Side-chain swaps in a nanobody designed against TRIM68

The target is the B30.2/SPRY domain of the human E3 ubiquitin-protein ligase TRIM68: LKTDCRVLGLREILKTYAADVRLDPDTAYSRLIVSEDRKRVHYGDTNQKLPDNPERFYRYNIVLGSQCISSGRHYWEVEVGDRSEWGLGVCKQNVDRKEVVYLSPHYGFWVIRLRKGNEYRAGTDEYPILSLPVPPRRVGIFVDYEAHDISFYNVTDCGSHIFTFPRYPFPGRLLPYFSPCYSIGTNNTAPLAICSL

The starting nanobody, numbered sequentially along its chain, is: DVQLVESGGGLVQAGGSLRLSCAASGFTIGDYYTYWGRQAPGKGREWVSFIWKGDDSAAYASSVKGRFTISRDNAKNTLYLQMNNLKPEDTALYYCAKLSLTPRGVTASWGQGTQVTVSS

Co-folded model of the target and the binder:
């Protein structure tokens, strides 16, 4: 019988490394609306007329955080609410912003995703579907740069562990990754929100 | 064969000190996140102190911060808890644990614990 570490206080330990993560609107796909305090993002009804920045994602509903991670331990939490689709994690700083990409560590992405309201996955399809007995409404993301650890926690379920990527050498600086995904015709309308810790 | 064996507990007067040891076998203690927890009579388990793998950075529960110090000796494959300025509310069974964080989940292995009793 495996012991769940929910009673460890692990989340309280991770919060000692709280990072002040902010969204970078210059990286945001043109339909994503980033709040003025840079803490919230949602998929908007209209395609914004935004500058064609080299750093802007062109094909995917992605926005990055503005803080580079190149050392140390960093923890942040994101409110996902009742959204039926979302993606969270980190990516390398120099990922392709314009072309089709795979969301896997080989391509510089360390991401968990919710699809179709009930399908939790890490990376692309190379890992089994994640079994989460309690649907997360708030997700914790932890990076230990020197240990090459990126892990995810279900704050809604007392900080229970969601997934840890197998160790993969980091290819340089990392940026927080956010995808509110598509919202039309769904209950996927509330923003993704970076929490105050 | 993974084992964690705690020692160093005992009866001590309030204000005193004890040093707990946790000898690990069957795994390399520096490769895992490790911690001390405790369980007082009639109470649930609570975490006490946590040490990160890879370096000696540590975290502490608020009730023990400033009084307890966790450390690890990788050459002896042993985790320590130095407990100073002990209080009656520190009376508990103290156990050490290792965490394995894997894509398939988190598991913890526990020792049997060592009793600490603080008299007033």
């Amino acid at each position: 019988l495996k012991t769940d570490c929910r009673v460890l206080g692990l989340r309280e330990i991770l919060k000692t490394y709280a990072a002040d993560v902010r969204l970078d609107p210059d990286t945001a796909y043109s339909r994503l609306i980033v709040s003025e305090d840079r803490k919230r993002v949602h998929y908007g009804d209209t395609n914004q007329k935004l500058p064609d920045n080299p750093e802007r994602f062109y094909r995917y509903n992605i926005v990055l955080g503005s803080q580079c991670i190149s050392s140390g331990r960093h923890y942040w939490e994101v409110e996902v609410g009742d959204r039926s689709e979302w993606g969270l994690g980190v990516c390398k700083q120099n990922v392709d912003r314009k072309e089709v990409v795979y969301l896997s560590p080989h391509y510089g992405f360390w991401v968990i995703r919710l699809r179709k309201g009930n399908e939790y996955r890490a990376g692309t399809d190379e890992y089994p579907i994640l079994s989460l007995p309690v649907p997360p409404r708030r997700v914790g993301i932890f990076v230990d740069y020197e240990a090459h650890d990126i892990s995810f926690y279900n704050v809604t379920d007392c900080g229970s562990h969601i997934f840890t990527f197998p160790r993969y050498p980091f290819p340089g600086r990392l940026l927080p990754y956010f995808s509110p995904c598509y919202s039309i015709g769904t209950n996927n309308t509330a923003p993704l929100a970076i929490c105050s810790l | 064969d993974v084992q964690l064996v705690e020692s160093g507990g005992g009866l001590v007067q309030a204000g005193g000190s004890l040093r707990l040891s946790c000898a690990a076998s069957g795994f390399t203690i520096g490769d895992y996140y490790t911690y001390w927890g405790r369980q007082a009579p009639g109470k649930g388990r609570e975490w006490v102190s946590f040490i990160w793998k890879g370096d000696d950075s540590a975290a502490y529960a608020s009730s023990v911060k400033g009084r307890f110090t966790i450390s690890r000796d990788n050459a002896k494959n042993t985790l320590y808890l130095q407990m100073n300025n002990l209080k009656p509310e520190d009376t508990a069974l103290y156990y050490c644990a290792k965490l394995s964080l894997t894509p398939r989940g988190v598991t913890a292995s526990w020792g049997q614990g060592t009793q600490v009793t603080v008299s007033s």

All structures and effects on binding described here are computed estimates, and none has been tested by experiment.

The first mutant combines Y35V, D55Y and G105Q, and the predicted outcome for engagement of the target is a loss. In the starting design, D55 in CDR2 forms a salt bridge with target R73, while Y35 and G105 only graze target L8 and H161. The mutant cannot be placed reliably. Losing the charge pair is a plausible cost, but the swaps are not separated. The starting design remains the template, the best design so far.

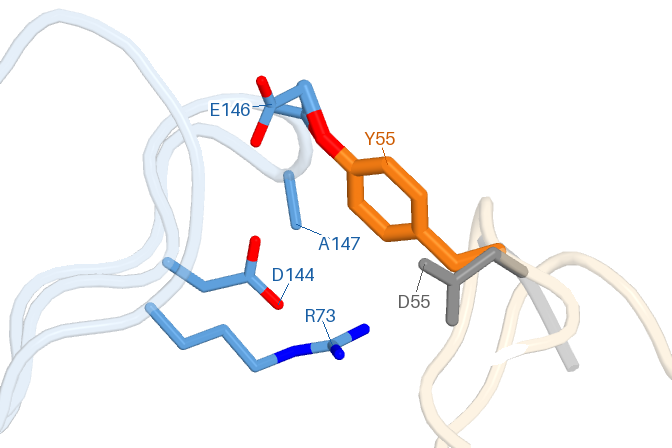
The D55Y swap, with the old side chain in gray, the new one in orange, and target R73, D144, E146 and A147 in blue. Here and below, any dashes link polar atoms that lie close in one sampled model; a bond that most other predictions lack is treated as absent in the text.

The binder is next modified through Y35R, W52Y and P103Q, and its predicted affinity falls. The template's W52 lies against target I13, L14, Y17, R73 and F142, and its P103, in CDR3, rests on target F163 and P166. Making these largely nonpolar contacts more polar may be unfavorable, although no dependable model of the complex shows which swap matters.

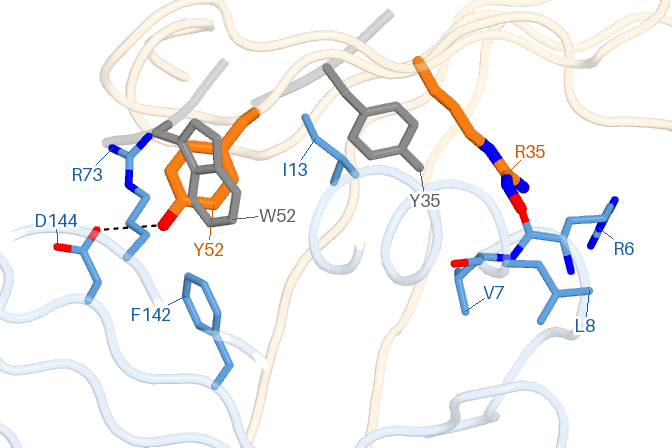
W52Y and Y35R, shown with target R6, V7, L8, I13, R73, F142 and D144.

Set against the template, V106S is predicted to be equivalent. This CDR3 valine touches target H161, and serine is smaller and more polar. The mutant's position on the target is uncertain, so the fate of that contact is unknown, and the swap is not kept.

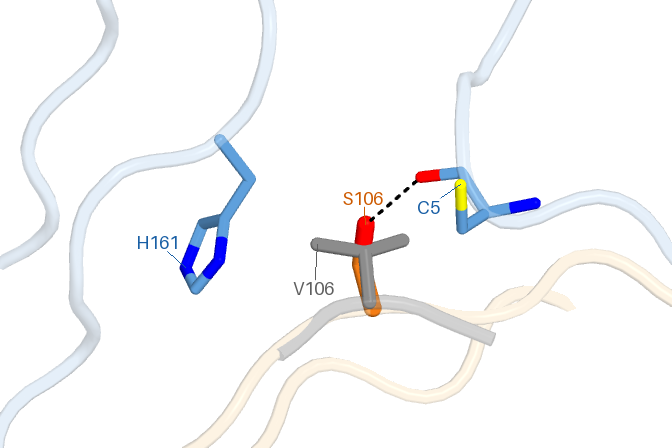
V106S beside target C5 and H161.

The likely effect of Y35W is that binding gets neither stronger nor weaker. The tyrosine in CDR1 scarcely reaches target L8, whereas the larger tryptophan leans on target V7. Contacts appear elsewhere with target L1, C5 and E12, but binder W52 loses target I13 and binder P103 loses target P166. The gains and losses may cancel, and the template is unchanged.

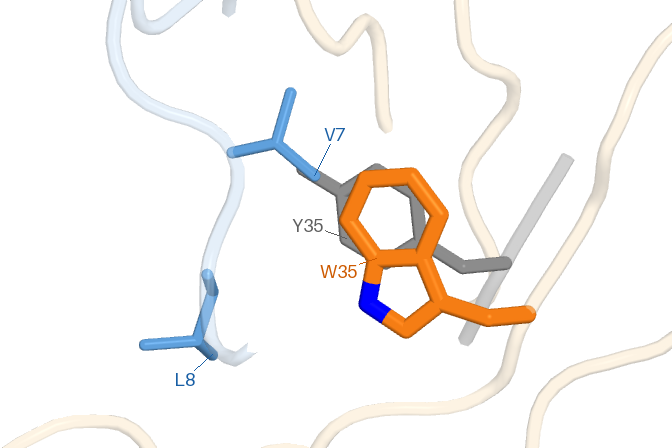
Y35W beside target V7 and L8.

Binding after W52F is predicted to be stronger. Phenylalanine keeps this CDR2 position against target I13, Y17 and R73, while giving up the tryptophan's hydrogen bond to Y17 and its contacts with L14 and F142. The contacts alone do not explain the gain, though a compact aromatic ring may fit the site more comfortably. This mutant becomes the template.

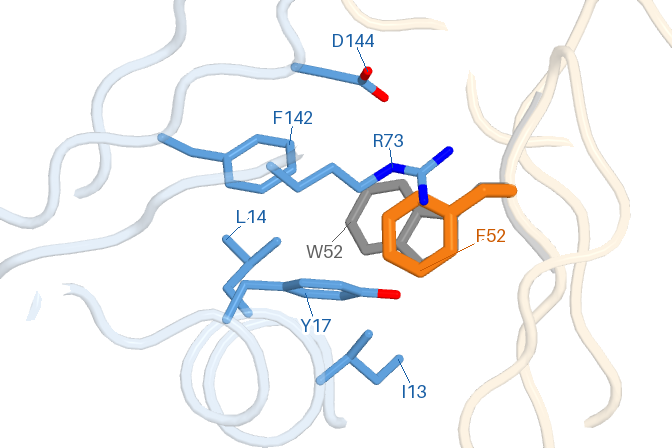
W52F among target I13, L14, Y17, R73, F142 and D144.

For K53R, the computed outcome is a slight loss of engagement. The lysine in CDR2 touches target A147 and forms a salt bridge with target D149. Arginine keeps both interactions and adds a hydrogen bond to the A147 backbone, but it also comes up against target R167. Repulsion between the two positive charges may outweigh the added bond, and the template keeps its lysine.

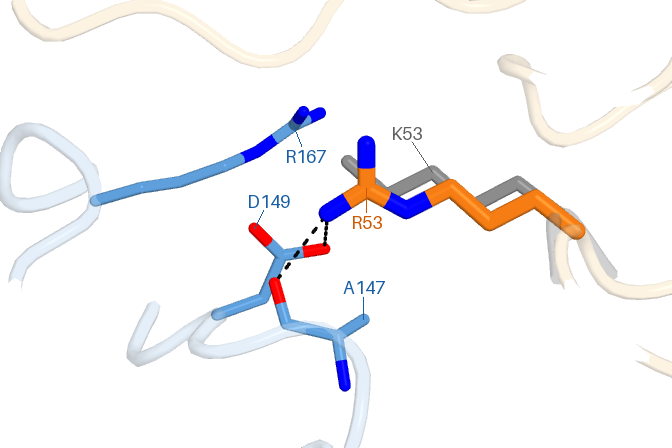
K53R with target A147, D149 and R167.

When the binder is modified through V106T, its predicted affinity holds steady. Valine in this template contacts target C5 and H161. Threonine, similar in shape but bearing a hydroxyl, loses C5 and adds a hydrogen bond to H161. The binder also shifts, gaining contacts with target V7 and L8 while its Y33 loses a hydrogen bond to target D144. The exchange appears even and is not carried forward.

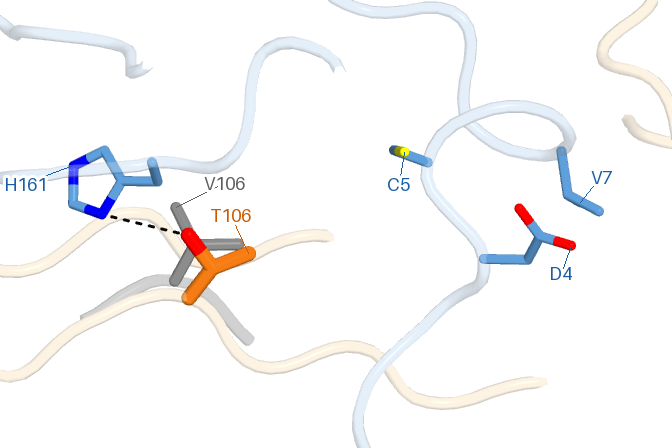
V106T with target D4, C5, V7 and H161.

Compared with the template, V106A is predicted to bind more strongly. Alanine retains the contact with target H161 and drops the one with target C5, so no new interaction accounts for the improvement. Since neither serine nor threonine improves on valine, the position may favor a side chain that is both small and nonpolar. V106A joins W52F in the template.

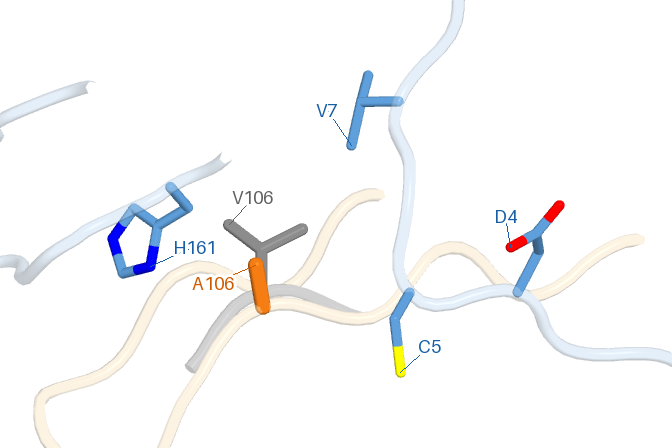
V106A with target D4, C5, V7 and H161.

The expected effect of Y33D, P103E and A106T together is that binding gets far weaker. In the template, Y33 hydrogen-bonds to target D144 and D149, P103 lies on target Y127, F163 and P166, and A106 meets target H161. The mutant has no trustworthy bound arrangement. One new carboxylate would face acidic residues and the other a nonpolar patch, and either could explain the loss. All three swaps are discarded.

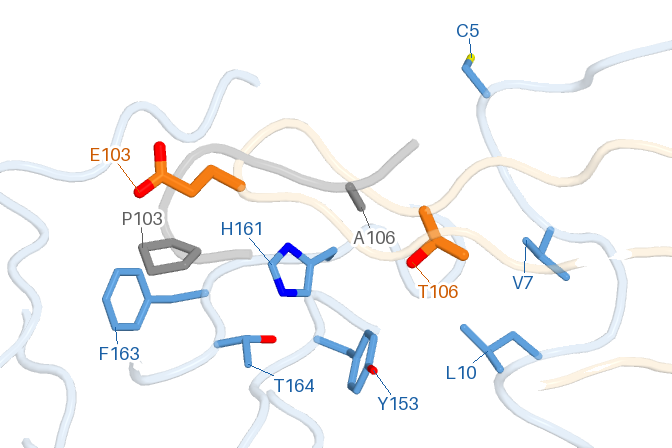
A106T and P103E, shown with target C5, V7, L10, Y153, H161, F163 and T164.

Binding after K53R, T102S and T107Q is modelled as stronger. In this template K53 only touches target A147, so arginine adds a salt bridge to target D149 and a hydrogen bond to the A147 backbone, though it again lies close to target R167. In CDR3, S102 skims target H161 and T164 as the threonine does, while Q107 gives up faint contacts with target D4 and C5 and finds no stable partner. Elsewhere, binder P103 gains target F165, and interactions with target L1, D4 and D144 are lost. K53R alone is slightly unfavorable in an earlier template, and no single swap can be credited here. All three enter the template.

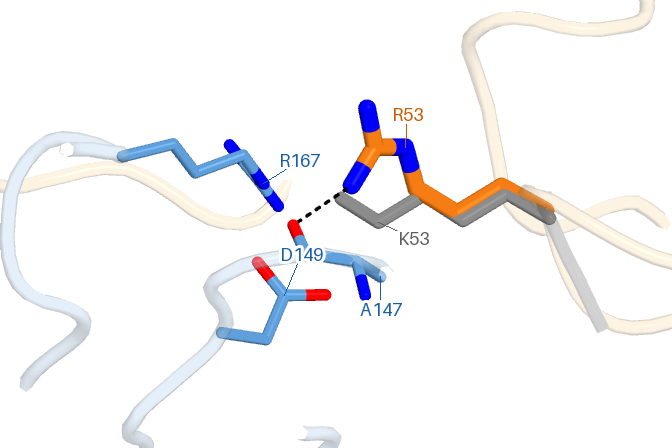
K53R beside target A147, D149 and R167.

The predicted outcome of L101N, S102L and P103L is a loss of engagement. The binder moves, and its CDR3 settles differently. N101 trades the leucine's contacts with target H161 and R167 for F163 and a hydrogen bond to the T164 backbone, and L102 pairs its backbone with target S131 and I162. L103 touches target P128 and F163 but loses the proline's contacts with Y127, F165 and P166. The new hydrogen bonds apparently do not repay the disturbed packing, and the template stands.

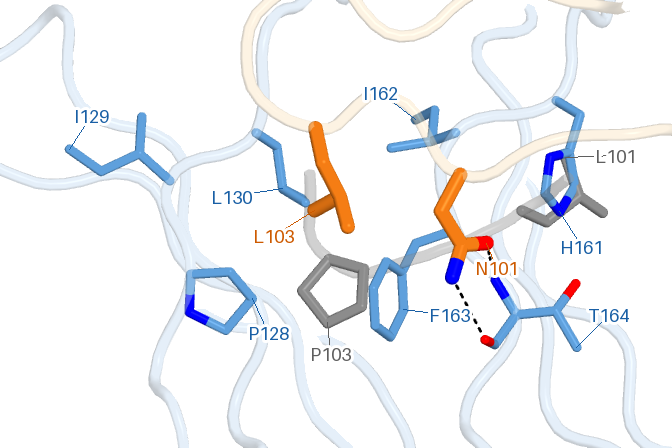
P103L and L101N, with the old binder laid onto the new pose, among target P128, I129, L130, H161, I162, F163 and T164.

The binder is then altered through R53M, and its predicted affinity rises. Methionine still lies against target A147 and R167, but without the arginine's salt bridge to D149 or hydrogen bond to the A147 backbone. A long neutral side chain preserves the packing while removing a positive charge beside target R167, and that relief seems to be worth more than the polar bonds. M53 is carried forward.

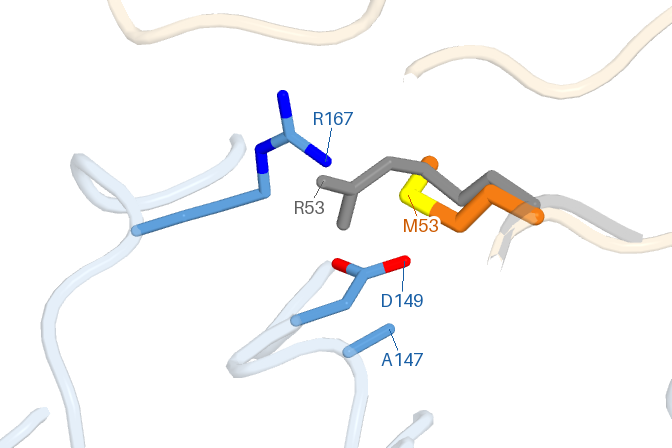
R53M beside target A147, D149 and R167.

Relative to the template, F52L is predicted to bind far more weakly. Leucine still reaches target I13 and R73 but not Y17. The binder shifts, so that its W47 and F50 leave target I13, its M53 leaves target A147, and its R45 approaches the like charge of target R6. The flat ring may help seat the neighboring residues in a way that a branched side chain cannot, and F52 stays.

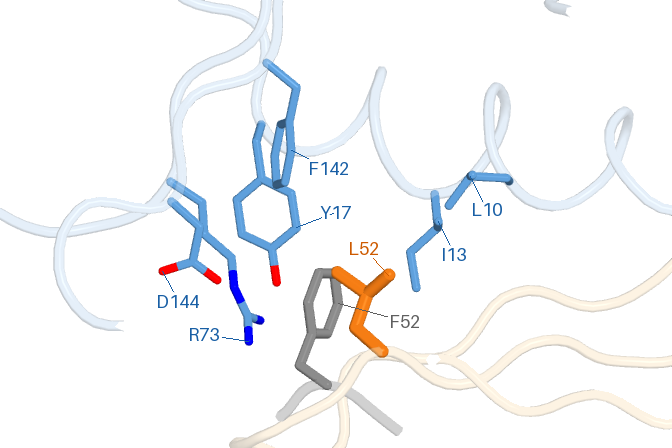
F52L among target L10, I13, Y17, R73, F142 and D144.

The likely effect of Y35T is that binding gets weaker. In the current template Y35 rests against target L8, which the shorter threonine hardly reaches. Other binder residues pick up target V7 and L8, while binder P103 loses target Y127. Together with the earlier tolerance of tryptophan, this suggests that a large aromatic side chain is useful here, and the tyrosine is retained.

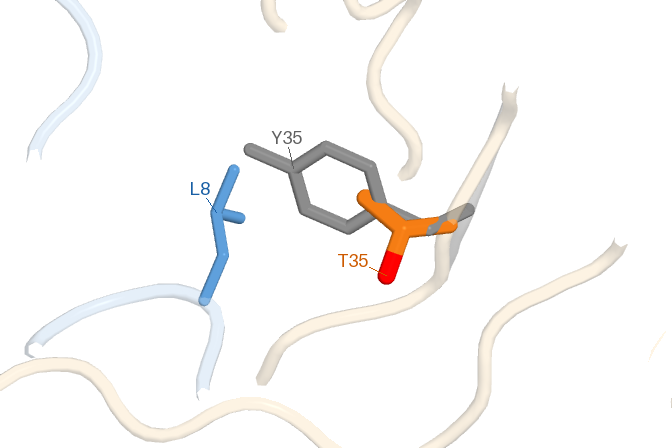
Y35T beside target L8.

Binding after F52Y, P103Q and A108Y is predicted to be far weaker. The swaps add a hydroxyl to the ring facing target I13, Y17 and R73, put an amide at the aromatic patch around target F163, and enlarge a residue that only brushes target L1 and T3. No reliable complex emerges, so the cause is unresolved, and the template is kept. Y52 and Q103 also occur together in the second mutant, so neither is assessed alone.

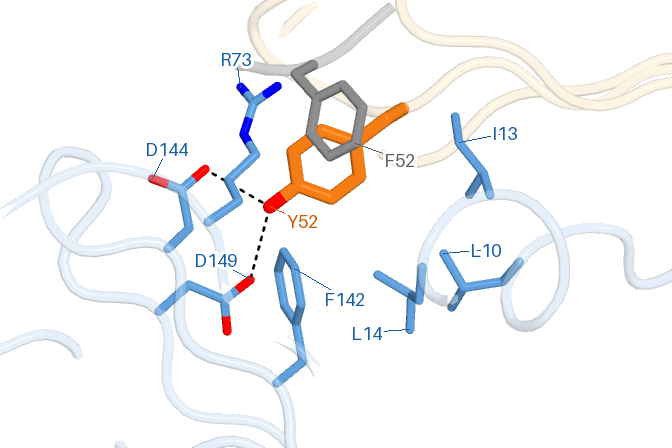
F52Y among target L10, I13, L14, R73, F142, D144 and D149.

The computed outcome of F52M for engagement of the target is a loss. Like leucine, methionine keeps target I13 and R73 but loses Y17. Binder W47 and F50 again part from target I13, and binder M53 from target A147. New hydrogen bonds from neighboring residues to target R73 and Y17 do not appear to compensate, which supports a preference for the phenyl ring over nonpolar bulk alone.

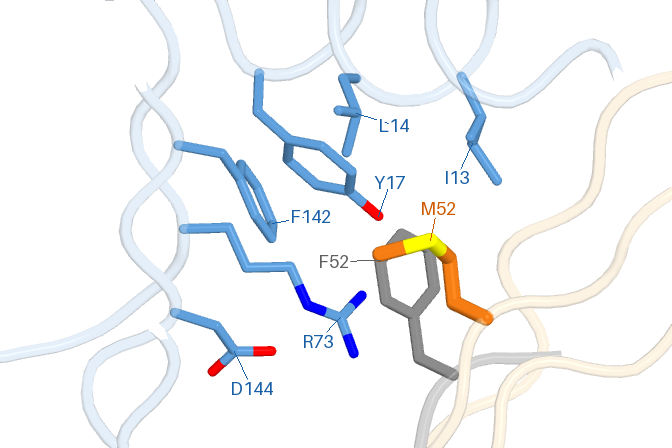
F52M among target I13, L14, Y17, R73, F142 and D144.

The best design overall carries W52F, K53M, T102S, V106A and T107Q. It is predicted to bind far better than the starting nanobody, with moderate confidence in the modelled interface, and its sequence is: DVQLVESGGGLVQAGGSLRLSCAASGFTIGDYYTYWGRQAPGKGREWVSFIFMGDDSAAYASSVKGRFTISRDNAKNTLYLQMNNLKPEDTALYYCAKLSLSPRGAQASWGQGTQVTVSS

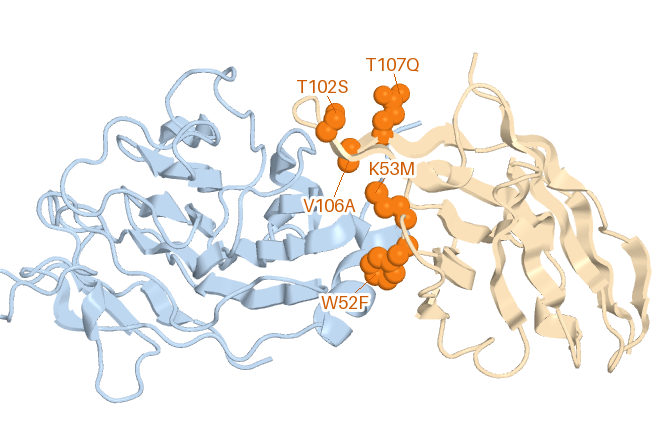
The whole final complex, with the target in pale blue, the binder in pale orange and the side chains that differ from the start as orange spheres.

The predictions favor a binder that covers two largely nonpolar areas of TRIM68. At the first, binder Y35, W47, F50 and F52 lie across target L8, L10, I13 and Y17, with phenylalanine the best residue tried at position 52 and a large aromatic preferred at 35. At the second, binder P103 meets target Y127, F163, F165 and P166, while binder L101 and a small nonpolar residue at 106 meet target H161. Polar contacts complete the interface, from binder Y33 to target D149 and from binder D55 and S57 to target R73, although none is tested in isolation. At binder position 53, neutral methionine is favored over arginine beside target R167. The predictions argue against aliphatic replacements at 52 and a short side chain at 35. Less certainly, because the evidence comes from combined swaps, they also argue against replacing P103, removing the charge at 55, or placing an acid at 33 opposite target D144 and D149.